# Antibody substitutions at the interface with a Pseudomonas DUF551 protein

The target is a DUF551 domain-containing protein from Pseudomonas. Its site combines strands bearing aliphatic and aromatic side chains with loops rich in aspartate and arginine.

Target sequence: MSDWIKCSERLPPIRQHVLAYRLGRKTNDGPFFAMTCGNEHRPWRYIDGDRCDITPTHWQPLPSPPTE

Starting antibody Fv: VH: EVQLVESGGGLVKPGGSLRLSCAASGFPVSSSNMHWVRQTPEKRLEWVATITSGGGTTYFPDSVKGRFTISRDNAKNSLYLQMNSLRAEDTAVYYCARQVVRGVGSKNIILKVWGQGTTVTVSS VL: DIVMTQTPLSLSVTPGQPASISCKSSQRLVDSQGYNALNWYLQKPGQSPQLLIYYGSRRVSGVPDRFSGSGSGTDFTLKISRVEAEDVGVYYCMQGLQYPVTFGGGTKVEIK

Here is the predicted structure of the unmutated complex.
Amino acid sequence: MSDWIKCSERLPPIRQHVLAYRLGRKTNDGPFFAMTCGNEHRPWRYIDGDRCDITPTHWQPLPSPPTE
Amino acid sequence: EVQLVESGGGLVKPGGSLRLSCAASGFPVSSSNMHWVRQTPEKRLEWVATITSGGGTTYFPDSVKGRFTISRDNAKNSLYLQMNSLRAEDTAVYYCARQVVRGVGSKNIILKVWGQGTTVTVSS
Amino acid sequence: DIVMTQTPLSLSVTPGQPASISCKSSQRLVDSQGYNALNWYLQKPGQSPQLLIYYGSRRVSGVPDRFSGSGSGTDFTLKISRVEAEDVGVYYCMQGLQYPVTFGGGTKVEIK
Repeated sequence: MSDWIKCSERLPPIRQHVLAYRLGRKTNDGPFFAMTCGNEHRPWRYIDGDRCDITPTHWQPLPSPPTE
Repeated sequence: EVQLVESGGGLVKPGGSLRLSCAASGFPVSSSNMHWVRQTPEKRLEWVATITSGGGTTYFPDSVKGRFTISRDNAKNSLYLQMNSLRAEDTAVYYCARQVVRGVGSKNIILKVWGQGTTVTVSS
Repeated sequence: DIVMTQTPLSLSVTPGQPASISCKSSQRLVDSQGYNALNWYLQKPGQSPQLLIYYGSRRVSGVPDRFSGSGSGTDFTLKISRVEAEDVGVYYCMQGLQYPVTFGGGTKVEIK
């Protein structure tokens, strides 16, 4: 069972592709693929490189690829 | 910086052929669905071709199906549009465009990055 | 094919005043995940189209917040709360739900 990590607790390693989710009071967004870039006020980017227009509240790592 | 640059436009007679190129930089051309969209002299926009990121599937509207083919060369990071049996109504500015994805499993077509366009004129 | 109908064909707007553009589709644009597959573009003079809004209402990062998109299903609206000189150009809606991908006919916005 995969657990969501709160962005307020920790962010993923920079440039690591993750699943991101925004859990809001009335509306939610996601899941979507995203990454962080260090040293920025708003560090989240979609994996195509664009800055996210929404701020994720949670993330989780992508599963490792299969070995067989 | 993500960028697309089209080339290969020109003047061609009806029934002729032309091959357009789109050079991509800042991303692998194989990472996204890629499209060609043309703009007529009347300023109407018309989608004309798609190749999926995996390269296994292509799409065309009826107006160009059978006459146009789309391909890419991953080593040159480039997209191509081969246009055969050209007609006067194919006269347009041709843009290549990169599709982006904004949701897991989303099939919505969102064309974010566009090139500057290359002009094709089909005239006697 | 999904027909996209844009109105008006043109707008002449006093600087600082609002503008509103309508786009109606011949079919509902709601995808299987509940998002509207409706995009708005601006083509400034001499430039290629620039994506402003996707999903009907989501502003692309860097697009000023005076641009807002609304609507759902078949009826969509782009609003500019205070038109500036740099907003001049032709606005297009596009449906990205299904092939063939189709565009509205465009709305030319000018400053008077």

The strands contribute Leu19, Phe32, Phe33 and Tyr46, and the loops contribute Arg22, Asn28 through Pro31, Asp48, Asp50, Arg51, Asp53 and Ile54. Target residues carry no prefix, while H: and L: mark the antibody's heavy and light chains, each numbered sequentially. All structures and binding outcomes here are computed predictions, and none comes from an experiment. Each candidate is made from, and compared with, the current lead, the best design up to that point.

## CDR-H3 beside the Asp29 loop

The first candidate carries H:Gly103Ile and is predicted to improve binding. The glycine only grazes Pro31 and Phe32, whereas isoleucine rests against Gly30. Elsewhere, L:Tyr35 gains a hydrogen bond to Asp29, and L:Arg58 comes near the similarly charged Arg22. Gly30 has no side chain, so a branched aliphatic group can plausibly lie close to the backbone there and help seat the loop. The candidate becomes the current lead.

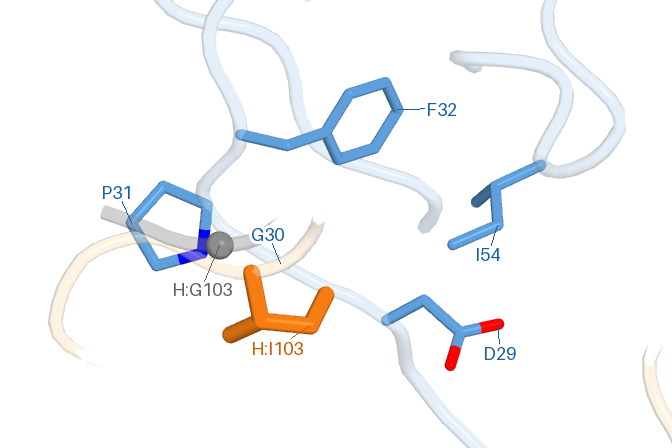
H:Gly103Ile near Gly30, Pro31 and Phe32, with the old side chain in gray, the new one in orange and target residues in blue. The close-ups each come from a single predicted structure, whose polar contacts are dashed; the text counts only contacts that most of the models share.

Combining H:Val100Ile with H:Ile103Phe leaves predicted binding about the same. Position H:100 makes only marginal contact with Asp48 in either form. The phenylalanine spreads across Asp29, Gly30, Phe32 and Ile54. L:Arg58 gains a salt bridge to Asp53 and leaves the vicinity of Arg22, and L:Ser61 meets Asp50, but L:Tyr54 no longer lies against Asp53. The rearrangement brings no net benefit, and neither substitution is kept.

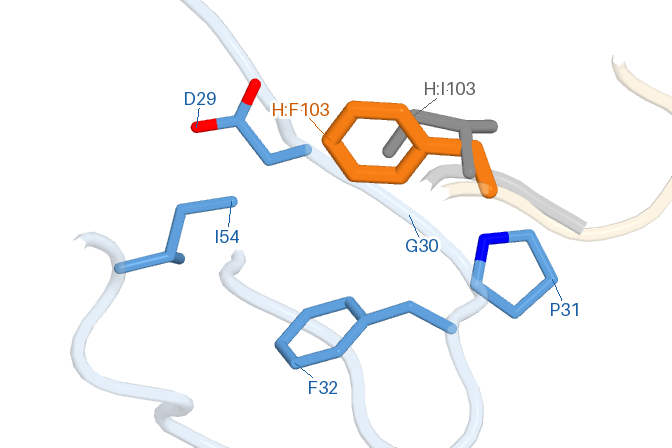
H:Ile103Phe with target residues Asp29, Gly30, Phe32 and Ile54.

## Polar contacts with the target's aspartates

L:Tyr35Pro, in CDR-L1, is disfavored by the calculation. The tyrosine forms a hydrogen bond to Asp29, while proline, which has no donor group, makes no lasting contact with the target. Loss of that bond is a likely cause, and tyrosine stays.

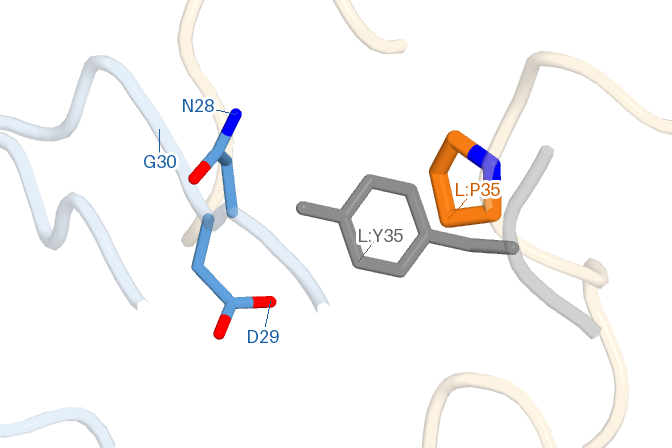
L:Tyr35Pro with target residues Asn28, Asp29 and Gly30.

In CDR-H3, H:Arg102Ile is predicted to impair binding. Arginine lies against Tyr46 and forms salt bridges with Asp48 and Asp50, and isoleucine preserves only the Tyr46 contact. L:Tyr54 also loses its hydrogen bond to Tyr46, and L:Arg58 its contact with Ile54. Nonpolar bulk appears unable to replace a positive charge beside these carboxylates, so the current lead stands.

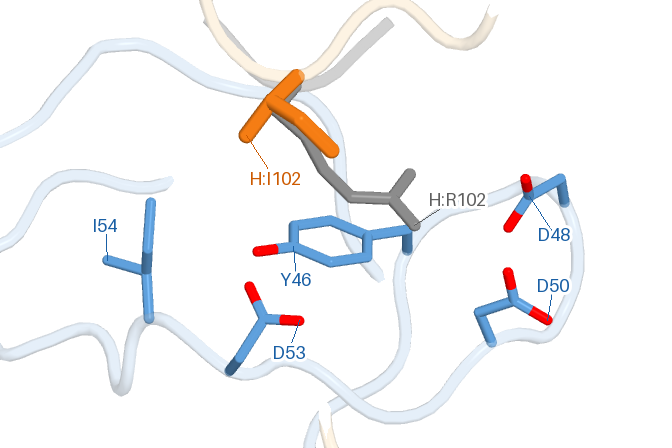
H:Arg102Ile with target residues Tyr46, Asp48 and Asp50.

The candidate bearing L:Tyr35Thr is disfavored. The hydrogen bond to Asp29 disappears, and no stable contact replaces it. Threonine has a hydroxyl but holds it much closer to the backbone than tyrosine does, probably too far from the carboxylate. The substitution is dropped.

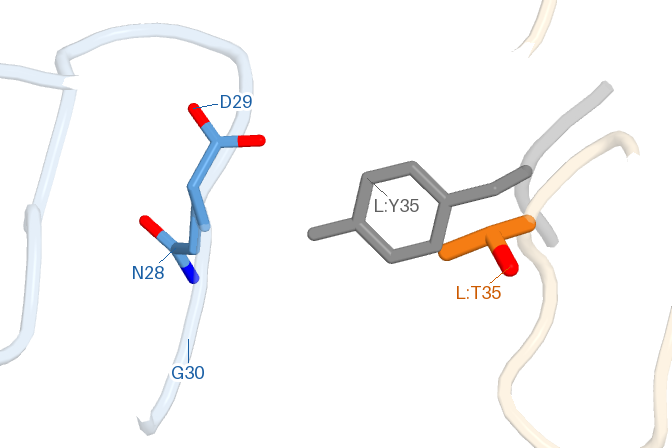
L:Tyr35Thr shown with the target's Asn28, Asp29 and Gly30.

With L:Arg58Asn, in CDR-L2, predicted binding is essentially unchanged. Arginine forms a salt bridge with Asp29 and leans on Asp53 and Ile54, but it also sits near Arg22. Asparagine merely brushes Ile54. Relief of charge repulsion may offset the lost attractions. The current lead retains arginine.

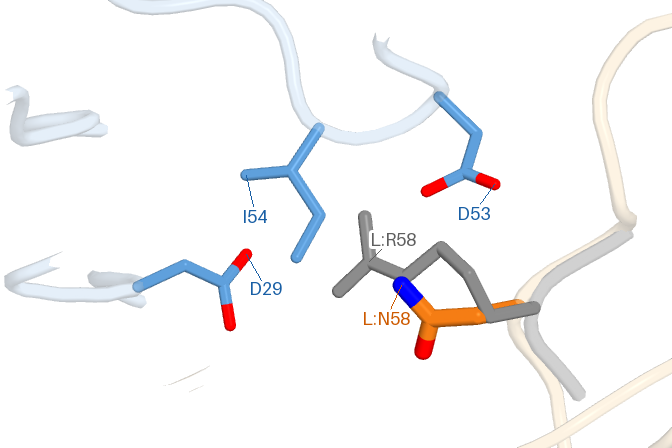
L:Arg58Asn with target residues Asp29, Asp53 and Ile54.

H:Lys112Arg, in CDR-H3, is favored by the calculation. Both residues form a salt bridge with Asp50, and only lysine also presses against it, so the contacts alone do not explain the gain. The flat guanidinium group may offer the carboxylate better hydrogen-bonding geometry. This candidate, which includes H:Ile103, becomes the current lead.

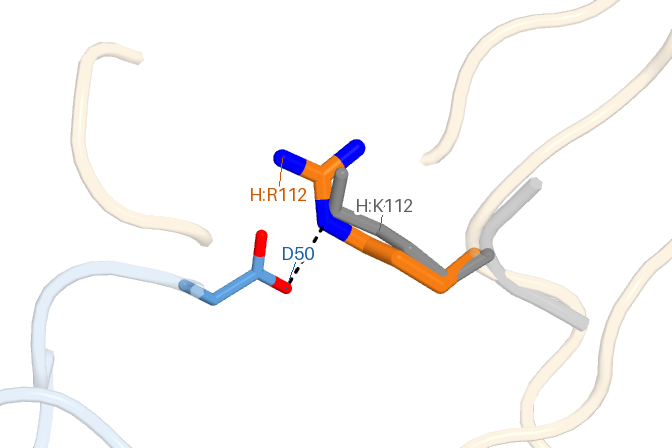
H:Lys112Arg beside the target's Asp50.

The pair H:Arg102Gly and L:Ser61Tyr is predicted to impair binding severely. In the current lead, the arginine engages Tyr46, Asp48 and Asp50, and the serine sits against Arg51. The candidate cannot be placed reliably on the target, so its contacts are unknown. Removing the arginine is a plausible cause, given the result with isoleucine, but the effect of the tyrosine cannot be separated from it. Both are discarded.

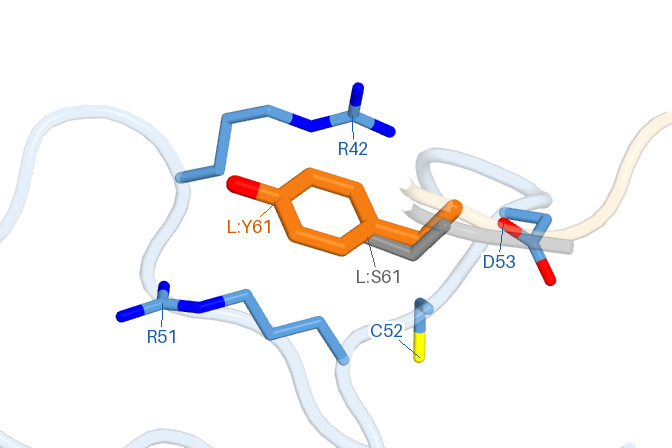
L:Ser61Tyr with target residues Arg42, Arg51, Cys52 and Asp53.

## The Pro31 to Phe33 surface and CDR-L2

Together, H:Val104Ile and L:Arg58Lys are predicted to improve binding. Like valine, isoleucine makes a main-chain hydrogen bond with the backbone of Pro31 and covers Pro31, Phe32 and Phe33. Lysine keeps the Asp29 salt bridge and remains near Arg22, but gives up the packing against Asp53 and Ile54. H:Ile103 now also reaches Asp29. The extra carbon at H:104 may fit the nonpolar surface better, although neither substitution can be credited alone. Both pass into the current lead.

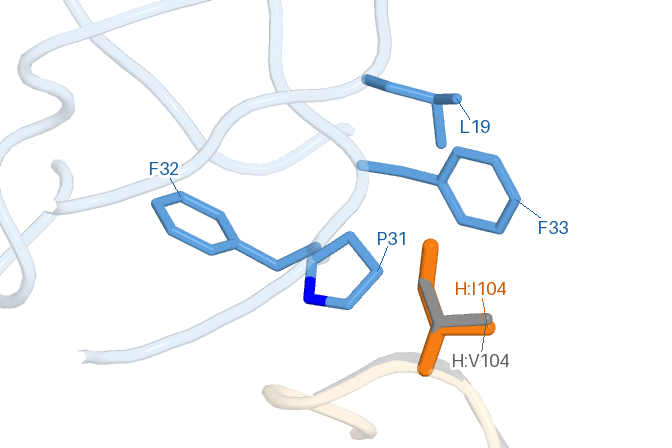
H:Val104Ile with target residues Leu19, Pro31, Phe32 and Phe33.

A candidate with H:Ile104Leu and L:Val60Trp is disfavored by the calculation. Leucine retains the backbone hydrogen bond and the contacts with Pro31 and Phe33 but loses Phe32, and H:Ile103 loses Asp29. At L:60, a glancing contact with Asp53 gives way to an equally faint one with Asp50. The beta branching shared by valine and isoleucine may suit this surface better, though the bulky tryptophan could also be responsible. Neither is carried forward.

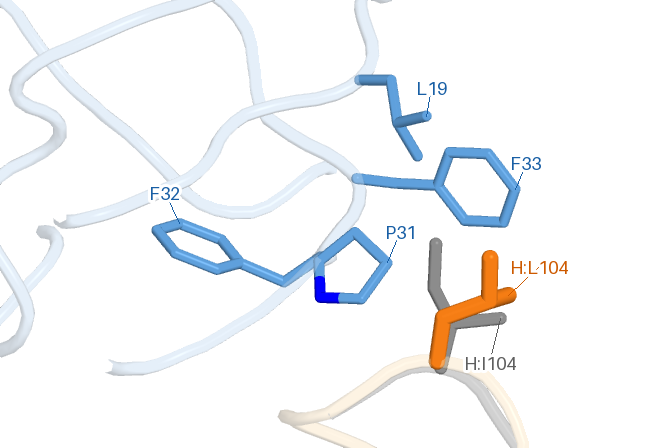
H:Ile104Leu shown with the target's Leu19, Pro31, Phe32 and Phe33.

## Side chains facing Asp29, Asp48 and Asp50

L:Tyr35Ser is strongly disfavored. Like proline and threonine, serine forfeits the hydrogen bond to Asp29 and makes no persistent contact. All three results suggest that this position needs the reach of tyrosine. The contacts do not explain the larger penalty for serine, which is also compared with a different lead. Tyrosine is retained.

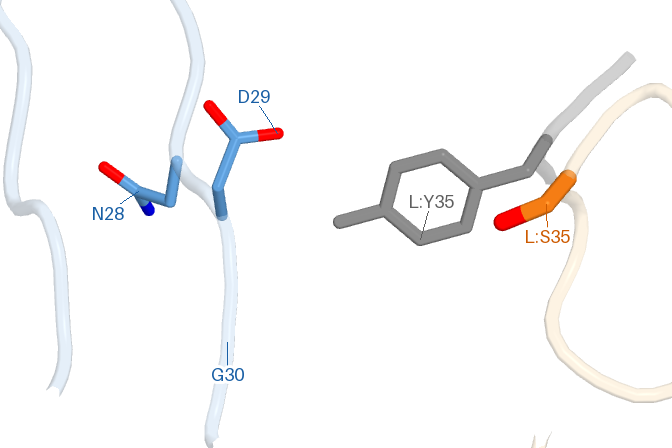
L:Tyr35Ser with target residues Asn28, Asp29 and Gly30.

Introducing H:Arg102Tyr with L:Lys58Thr is predicted to impair binding greatly. No dependable arrangement of the complex emerges, so new contacts cannot be assigned. The substitutions remove the positive charges that pair with Asp48 and Asp50 on the heavy-chain side and with Asp29 on the light-chain side. Reduced charge complementarity is a reasonable explanation, but the share of each substitution is unresolved. The current lead is unchanged.

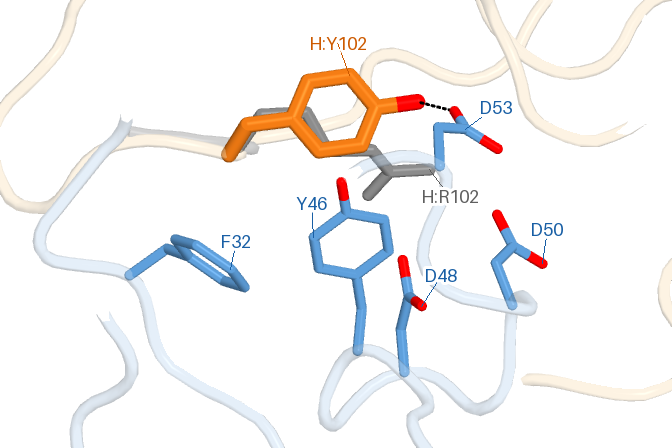
H:Arg102Tyr with target residues Phe32, Tyr46, Asp48 and Asp50.

H:Arg102Leu combined with L:Ser61Trp is heavily disfavored by the calculation. Leucine still touches Tyr46 but cannot form salt bridges with Asp48 and Asp50, and the hydrogen bond from L:Tyr54 to Tyr46 is lost, as it is with isoleucine at H:102. Tryptophan keeps the Arg51 contact, extends to Arg42 and adds a backbone hydrogen bond with Asp53. New salt bridges join H:Arg98 to Asp48 and H:Arg112 to Asp53. These additions apparently cannot replace H:Arg102, although the tryptophan may carry a cost of its own. The pair is not adopted.

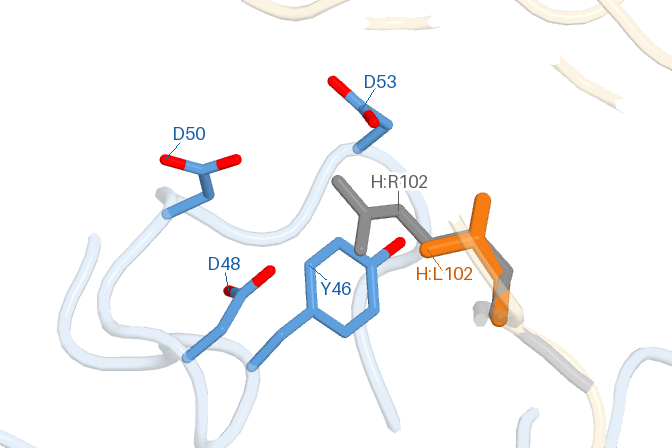
H:Arg102Leu with target residues Tyr46, Asp48, Asp50 and Asp53.

## CDR-H1 and the Arg51 contact

H:Pro28Thr, in CDR-H1, is neutral in the calculation. Neither residue is in sustained contact with the target, which is consistent with the lack of effect. Proline remains.

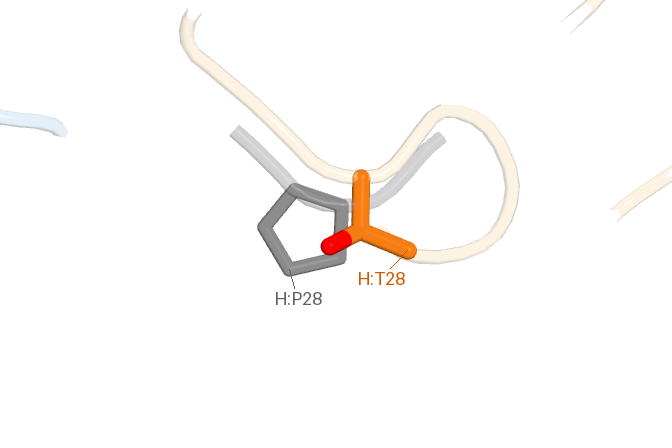
H:Pro28Thr, with no target residue near enough to be drawn.

L:Ser61His makes no appreciable difference to predicted binding. Histidine lies against Arg51 just as serine does, and its ring finds no further partner. The current lead keeps serine.

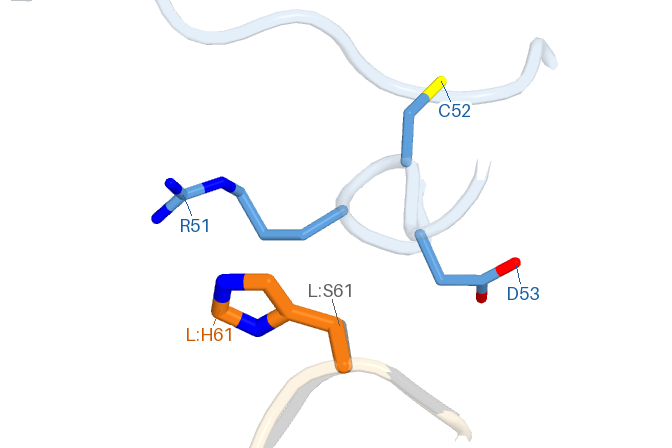
L:Ser61His with target residues Arg51, Cys52 and Asp53.

## The interface as a whole

The best design carries H:Gly103Ile, H:Val104Ile, H:Lys112Arg and L:Arg58Lys. It is predicted to bind far better than the starting Fv, and its interface is modelled with moderate confidence.

Final sequences: VH: EVQLVESGGGLVKPGGSLRLSCAASGFPVSSSNMHWVRQTPEKRLEWVATITSGGGTTYFPDSVKGRFTISRDNAKNSLYLQMNSLRAEDTAVYYCARQVVRIIGSKNIILRVWGQGTTVTVSS VL: DIVMTQTPLSLSVTPGQPASISCKSSQRLVDSQGYNALNWYLQKPGQSPQLLIYYGSKRVSGVPDRFSGSGSGTDFTLKISRVEAEDVGVYYCMQGLQYPVTFGGGTKVEIK

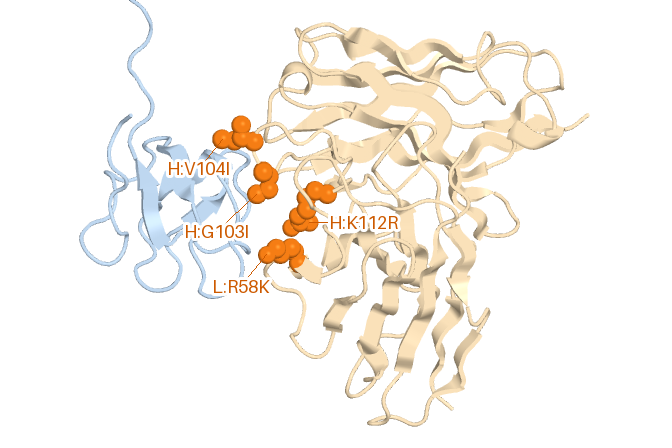
The whole final complex, with the target in pale blue, the antibody in pale orange and side chains that differ from the start as orange spheres.

The predictions favor a binder that meets the target's aspartates with long, positively charged side chains and covers the stretch from Gly30 to Phe33 with branched aliphatic ones. CDR-H3 carries much of this interface. Arginine is preferred at H:102, where it spans Tyr46, Asp48 and Asp50, and every candidate lacking it is disfavored. Arginine is also favored over lysine at H:112, opposite Asp50. Isoleucine is favored over glycine at H:103, and a candidate with phenylalanine there gains nothing further. At H:104, isoleucine combines a backbone hydrogen bond to Pro31 with nonpolar packing, though its advantage is seen only together with L:Lys58.

On the light chain, the predictions favor tyrosine at L:35, long enough to reach Asp29. The framework residue L:Tyr54 forms hydrogen bonds with Tyr46 and Asp53, but no candidate tests it. There is more latitude at L:58, which tolerates asparagine, and at L:61, which tolerates histidine. The changes to avoid are shortening L:Tyr35 and removing the charge of H:Arg102. Leucine at H:104, tryptophan at L:60 and tyrosine or tryptophan at L:61 also warrant caution, although each is disfavored only as part of a pair.